Scientist: The target is an HTH arsR-type domain-containing protein from Actinomycetes: MPTKASGTPLTVLTACCAPVDSAVADDAAQSLATMFKALSDPARVKAMSMLLNAEEVCACDIADGIGKSQATASHHLSILRKAGLVTGEKRGTWVYYRAVPERLAAIGDALALGT

The starting design is a 70-residue minibinder: SILDRIRPELSPSEFRRFRRALSPVLASPEGRRALADIFAILKEIVPDPETRRQVLLVIAQLFEVRARRQ

Computed backbone of the complex, before any changes:
Amino acid sequence: MPTKASGTPLTVLTACCAPVDSAVADDAAQSLATMFKALSDPARVKAMSMLLNAEEVCACDIADGIGKSQATASHHLSILRKAGLVTGEKRGTWVYYRAVPERLAAIGDALALGT
Amino acid sequence: SILDRIRPELSPSEFRRFRRALSPVLASPEGRRALADIFAILKEIVPDPETRRQVLLVIAQLFEVRARRQ
């Protein structure tokens, strides 16, 4: 059973509002921050650019294109995948990657919410 | 203006590409404010100017790809 008396004055609650709060933008800002953190590495930016220029790219071609070992490229791709920027599909020995259309829409939606 | 803040981040040709790609966003005051907010987040998260330039170009590329898909 709660032991606190109810009775917080309504005026205290109404005085707490901050004018700087863009609550609608907070979810978009967090999504953008996650994406920017994932892109905050030159190799990952290059990998993302390759994936935006093609329908799909195999992990080996990504490693070659960003100038990293396959193990290092796999690590970078896992970071992009966890951020929701790419998906991977194993086909035989290799994983093929694609950019995620929903993340493209999320950037566009975040910018459009300011309209 | 947000364009004045972004201009020194990019070469002249890259800036023209960015402005063209984001022209739908730049058409309204709300879009320009949203872009300013997003750029502030980008500067905080990606302090290295070279990496930040590349992220801005990826953003432009995303809008170019989106435009082609419509």

Where do they meet?

Colleague: All structures and binding effects here are model predictions, not experimental findings. The site is mostly helical and largely nonpolar. The binder's third helix covers the target's Leu32, Ala33, Phe36 and Leu111. Its fourth helix lies along the target's Leu39, Val45, Leu52 and Leu104 and makes hydrogen bonds to Ser49 and Asn53.

Scientist: The start is our working design. What is the verdict on valine in place of the binder's Arg66?

Colleague: Detrimental, by prediction. Arg66, in the fourth helix, only grazes the target's Ala105, Gly108 and Asp109, yet with valine no reliable binding arrangement emerges. Such light contacts don't explain the loss. Arginine stays.

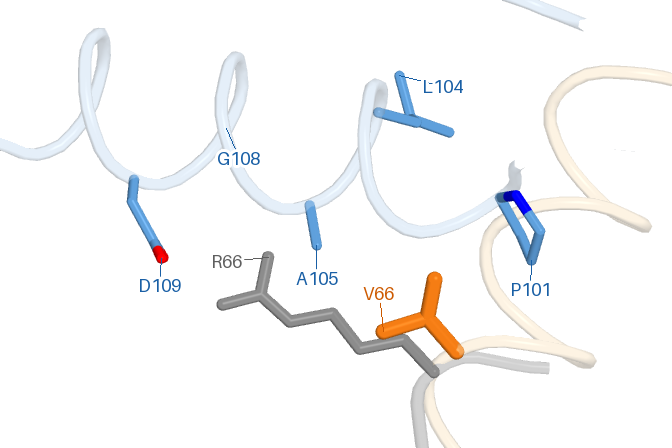
Valine (orange) in place of the binder's Arg66 (gray), with target residues including Ala105, Gly108 and Asp109 in blue. Only one of the repeated predictions is pictured each time, with dashes for its possible hydrogen bonds; a bond that most other predictions lack is treated as absent in the text.

Scientist: Would glutamate in place of Gln61 strengthen the binder's grip?

Colleague: No, predicted binding stays roughly where it was. This fourth-helix glutamine hydrogen-bonds to the target's Asn53 and to both the side chain and backbone of Ser49. Glutamate keeps the Ser49 side-chain bond and rests against Ser49 and Leu52, which may be enough to compensate. We keep glutamine.

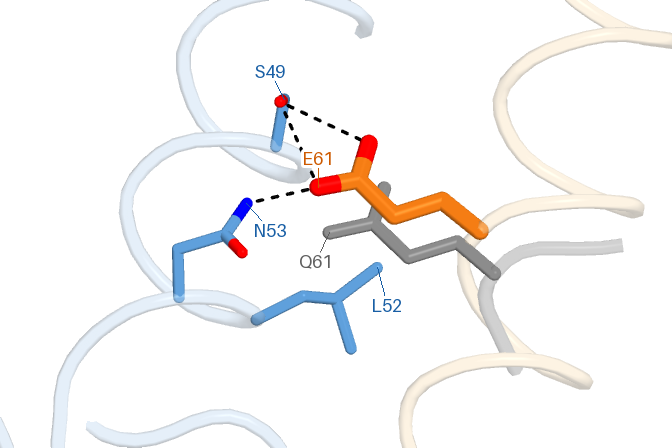
Glutamate in place of Gln61, with the target's Ser49, Leu52 and Asn53.

Scientist: Is a binder with tryptophan in place of Leu42 a weaker or stronger partner?

Colleague: Neither, as modelled. Both side chains reach from the third helix to the target's Phe36, and tryptophan adds a hydrogen bond to Ser40. But the binder shifts, gaining some contacts and losing others, such as that of its Ile41 with the target's Phe36. The effects may cancel, and leucine stays.

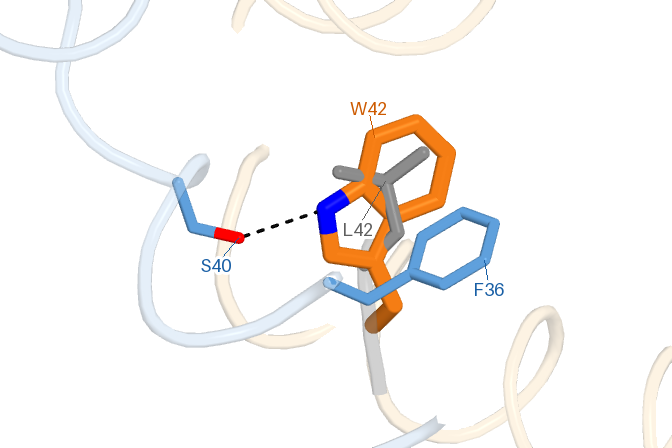
Tryptophan in place of Leu42, with the target's Phe36 and Ser40 and the old binder overlaid on the new pose.

Scientist: Would methionine in place of Val46, serine in place of Val58 and proline in place of Ile59 disrupt binding?

Colleague: Yes, disruption is predicted, so none is kept. The binder's loop residue Val46 meets the target's Ser40. In the fourth helix, Val58 skims the target's Val45, Met48 and Leu52, and Ile59 presses on Phe36. The variant cannot be placed with confidence. Proline could distort the helix, but this round doesn't separate the changes.

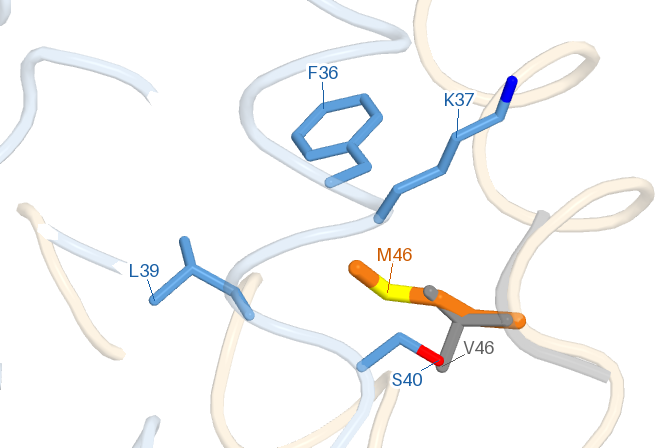
Methionine in place of Val46, overlaid on the earlier pose, with the target's Phe36, Lys37, Leu39 and Ser40.

Scientist: Your verdict on valine in place of Thr51 with isoleucine in place of Val58?

Colleague: Neutral, in the predictions. Both sit in the fourth helix. Val51 keeps threonine's contact with the target's Ser40 and adds Pro42, while Ile58 settles against the target's Val45, Met48, Ser49 and Leu52, a patch valine hardly reaches. The extra packing brings no evident benefit, and neither change is carried forward.

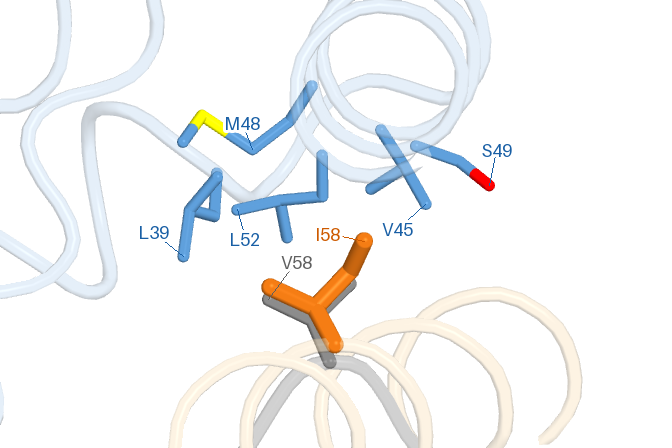
Isoleucine in place of Val58, with the target's Val45, Met48, Ser49 and Leu52.

Scientist: Would leucine in place of Ser28, tryptophan in place of Val55 and valine in place of Arg66 tighten the grip?

Colleague: No, the computed grip weakens, with no dependable fit. The binder's Ser28 is in a loop without lasting target contact, whereas Val55, in the fourth helix, sits against the target's Phe36 and Leu39. Tryptophan may crowd that spot, but Val66 alone already harms this design. All three are dropped.

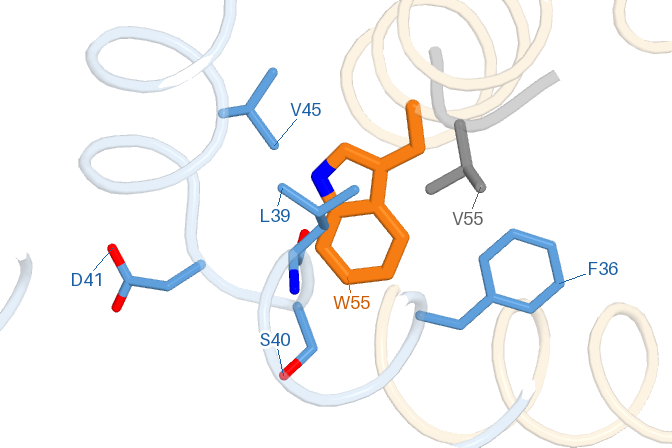
Tryptophan in place of Val55, with the target's Phe36, Leu39 and Ser40.

Scientist: With aspartate in place of Glu30 and methionine in place of Leu35, is the binder weaker or stronger?

Colleague: Apparently neither, by prediction. In the third helix, Glu30 brushes the target's Thr115 and Leu35 leans on its Leu111. Neither replacement holds a steady contact, which suggests those interactions contribute little. The working design stands.

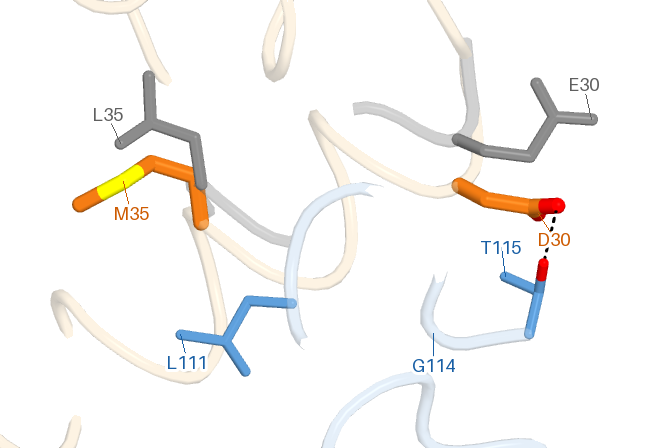
Aspartate in place of Glu30 and methionine in place of Leu35, with the target's Leu111, Gly114 and Thr115.

Scientist: Would asparagine in place of Val46 disrupt binding?

Colleague: Yes, modelled binding suffers. Valine holds the binder's loop against the target's Ser40, and with asparagine the complex becomes uncertain. This change stands alone, so I infer that a compact nonpolar side chain suits the spot better than an amide needing hydrogen-bond partners. Valine remains.

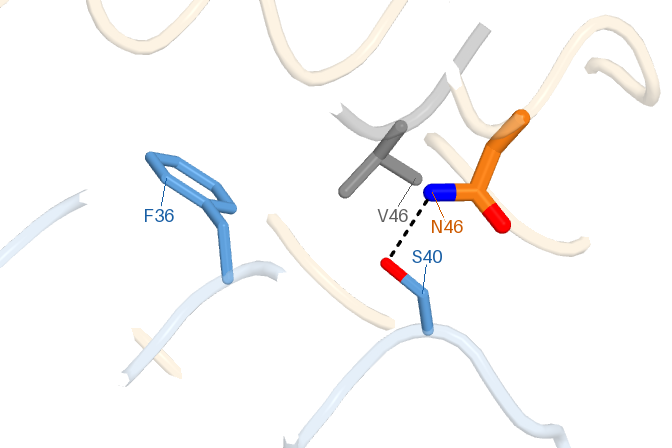
Asparagine in place of Val46, with the target's Phe36 and Ser40.

Scientist: What's the verdict on phenylalanine in place of Gln54 with alanine in place of Arg66?

Colleague: Predicted to be detrimental. Gln54, in the fourth helix, lies against the target's Val45, while Arg66 has only its glancing contacts. The variant has no trustworthy placement, so its contacts can't show which change is responsible. We take neither.

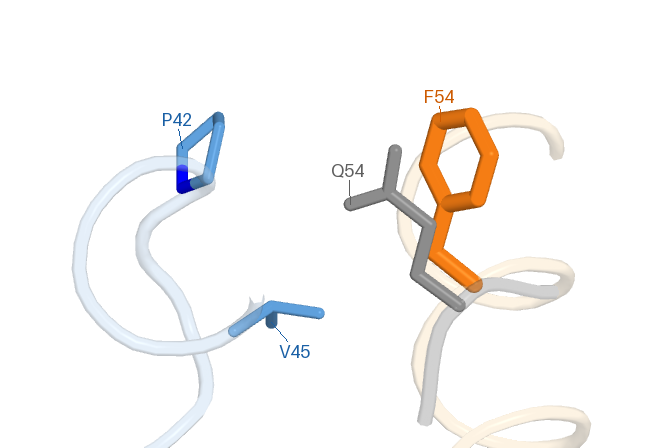
Phenylalanine in place of Gln54, with the target's Pro42 and Val45.

Scientist: Would methionine in place of Gln54 and tyrosine in place of Gln61 strengthen the hold?

Colleague: No, it is expected to weaken, and no clear binding arrangement remains. Tyrosine may fit poorly where glutamine bonds to the target's Ser49 and Asn53. However, both variants replacing the binder's Gln54 fare worse, so that position could matter too. Both glutamines stay.

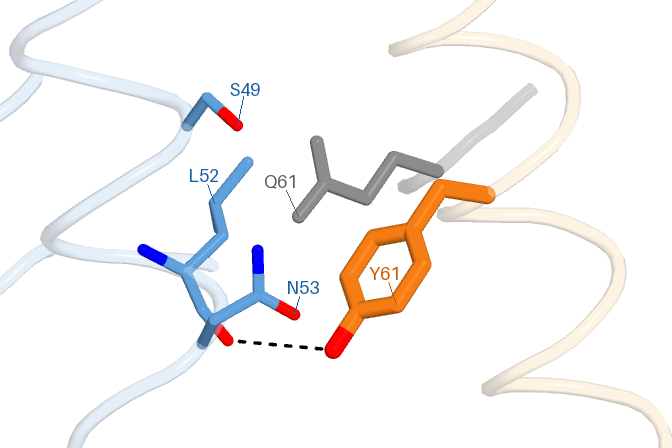
Tyrosine in place of Gln61, with the target's Ser49, Leu52 and Asn53.

Scientist: Do glycine in place of Ala34 and methionine in place of Arg66 make a weaker or stronger partner?

Colleague: Neither, the predictions suggest. Glycine loosens the third helix's contact with the target's Leu111, and methionine, like arginine, only skims the surface around the target's Gly108. These contacts don't explain why methionine is tolerated here when valine isn't. The working design is unchanged.

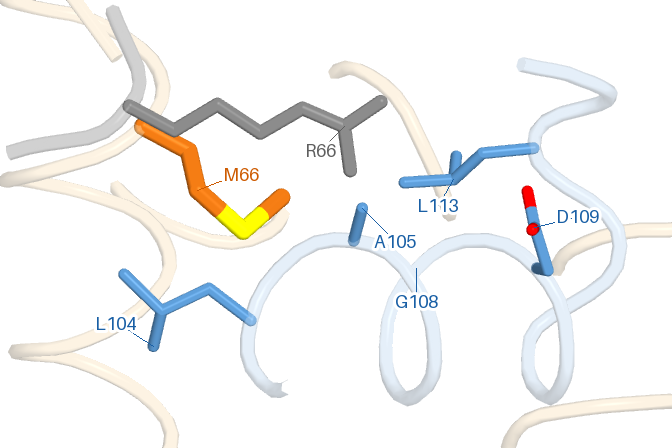
Methionine in place of Arg66, with the target's Leu104, Ala105 and Gly108.

Scientist: Would phenylalanine in place of Leu35 disrupt binding?

Colleague: No, computed binding looks undisturbed. The ring meets the target's Leu111 just as leucine does and finds no further partner, so the added bulk seems to offer nothing. We stay with leucine.

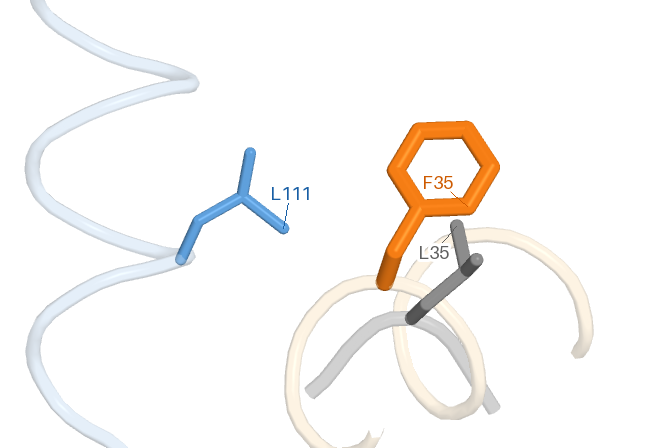
Phenylalanine in place of Leu35, with the target's Leu111.

Scientist: And the verdict on leucine in place of Ile41, isoleucine in place of Leu62 and threonine in place of Arg66?

Colleague: Detrimental, as modelled. Ile41, in the third helix, covers the target's Ala29, Ala33 and Phe36, and Leu62, in the fourth, meets the target's Leu52, Leu104 and Ile107. The variant finds no convincing fit. Altered branching could upset packing, or threonine could behave like the similarly shaped valine at position 66. None is adopted.

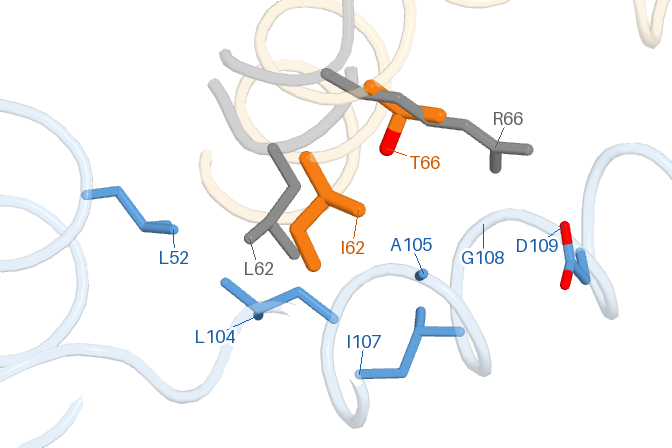
Isoleucine in place of Leu62 and threonine in place of Arg66, with the target's Leu52, Leu104, Ala105 and Ile107.

Scientist: Would arginine in place of Asp37 and alanine in place of Ile38 strengthen the grip?

Colleague: Yes, predicted binding is far stronger, and this becomes the working design. Neither residue at position 37 steadily touches the target. Alanine keeps isoleucine's contacts with the target's Leu32 and Phe36 but gives up Ala110 and Leu111. The binder shifts: its Ser28 hydrogen-bonds to the target's Leu111 backbone, and its Ala34 and Leu35 reach the target's Ala29 and Phe36, respectively, while its Ile41 and Ile45 leave Phe36. A smaller side chain may let the third helix settle differently, though the charge reversal could also contribute.

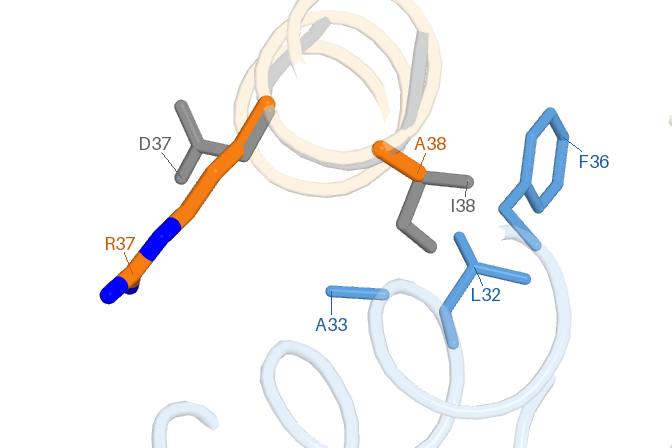
Alanine in place of Ile38 and arginine in place of Asp37, with the target's Leu32, Ala33 and Phe36 and the old binder overlaid on the new pose.

Scientist: Is it a weaker or stronger partner with arginine in place of Ala34, tyrosine in place of Ile41 and phenylalanine in place of Leu62?

Colleague: Far weaker, by prediction. Position 34 trades the target's Ala29 and Leu111 for Leu113, and position 41 leaves the target's Lys37, scarcely reaching Ala33. The binder's Ser28 also loses its hydrogen bond. Although Phe62 adds the target's Met35 and Met48, the combined bulk may unseat the binder. We keep none of them.

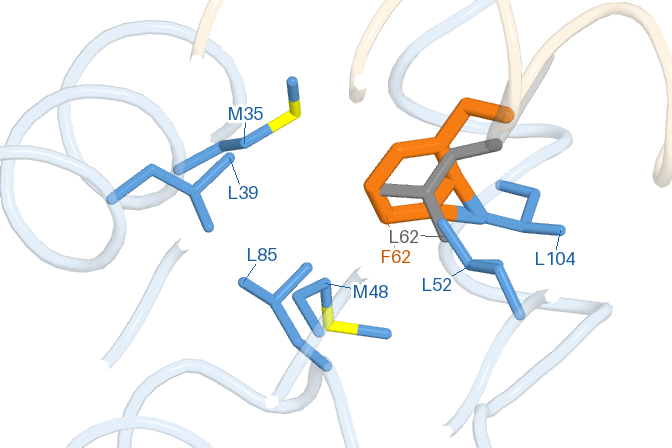
Phenylalanine in place of Leu62, with the target's Met35, Met48, Leu52 and Leu104.

Scientist: Would valine in place of Arg66 disrupt binding in this working design?

Colleague: No, it enhances predicted binding and is carried forward. Arginine now rests on the target's Ala105, whereas valine nestles against Pro101, Leu104 and Ala105. The binder's Leu35 and Phe63 also pick up the target's Leu32. The same change hurts in the first round, so the intervening shift plausibly brings this nonpolar patch within valine's reach.

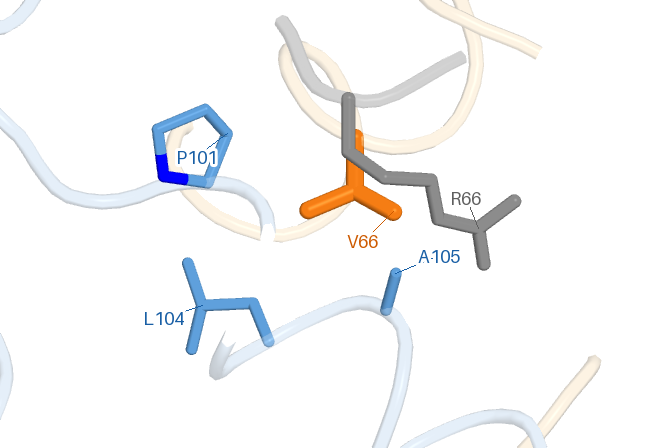
Valine in place of Arg66, with the target's Pro101, Leu104 and Ala105.

Scientist: Verdict on threonine in place of Ile45?

Colleague: Neutral, as computed. At the end of the third helix, isoleucine touches the target's Lys37 and Ser40, and threonine keeps only Ser40. Other contacts come and go with no apparent net effect. Isoleucine stays.

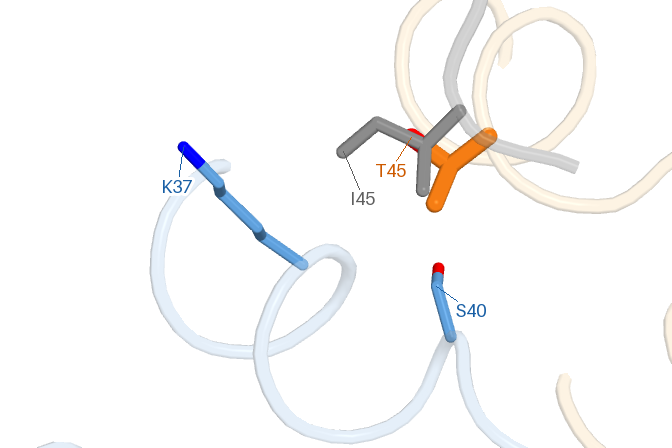
Threonine in place of Ile45, with the target's Lys37 and Ser40.

Scientist: Would alanine in place of Leu35, serine in place of Leu62 and arginine in place of Gln70 strengthen the hold?

Colleague: Yes, modelled binding strengthens, and all three are kept. Ala35 gives up leucine's contacts with the target's Leu32 and Phe36. Ser62 keeps the target's Leu104 and exchanges Leu52 for Pro101. At the binder's tail, Arg70 loses glutamine's faint touch on the target's Asp109. The binder moves again, bringing its Val25, Ala34 and Arg37 onto the target's Gly108, Ala112 and Ala25, respectively, while its Ser28 hydrogen bond disappears. Smaller side chains may permit that move, but no single change can take the credit.

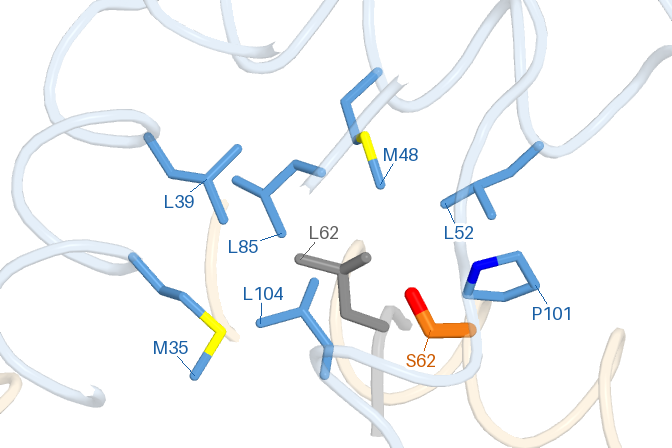
Serine in place of Leu62, with the target's Leu52, Pro101 and Leu104.

Scientist: Which design is best overall?

Colleague: That one, with a confidently modelled interface and predicted binding far better than the start's: SILDRIRPELSPSEFRRFRRALSPVLASPEGRRAAARAFAILKEIVPDPETRRQVLLVIAQSFEVVARRR

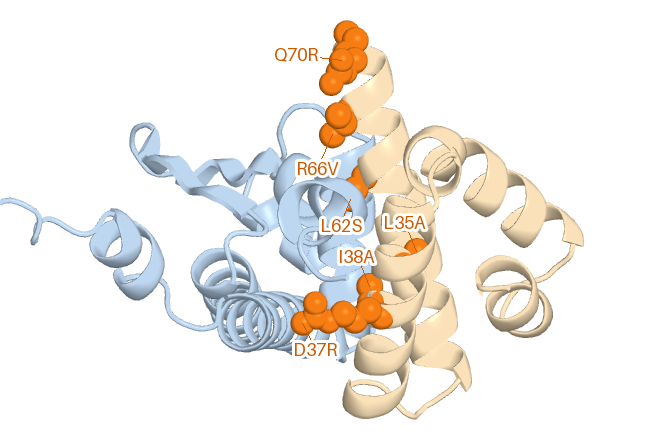
The whole final complex, with the target pale blue, the binder pale orange and side chains that differ from the start as orange spheres.

Scientist: So what does this target want from a binder?

Colleague: The predictions favor nonpolar cover for the target's Phe36 and Leu39, supplied by the binder's Ile41, Leu42, Ile45, Val46, Val55 and Ile59. The binder's Gln54 lies on the target's Val45, and its Gln61 hydrogen-bonds to the target's Ser49 and Asn53, though glutamate is tolerated at 61. Compact side chains at binder positions 62, 65 and 66 surround the target's Pro101, and the binder's Arg69 forms a salt bridge with the target's Glu102.

They also favor small residues at binder positions 35, 38 and 62, alongside arginine at 37, though that evidence comes from grouped changes. Valine at 66 helps only after the changes at 37 and 38. They disfavor asparagine at 46 and, less separably, proline in the fourth helix, replacing Gln54, and combined bulk at 34, 41 and 62. How the helices sit on this target seems to matter more than extra contact from any one side chain.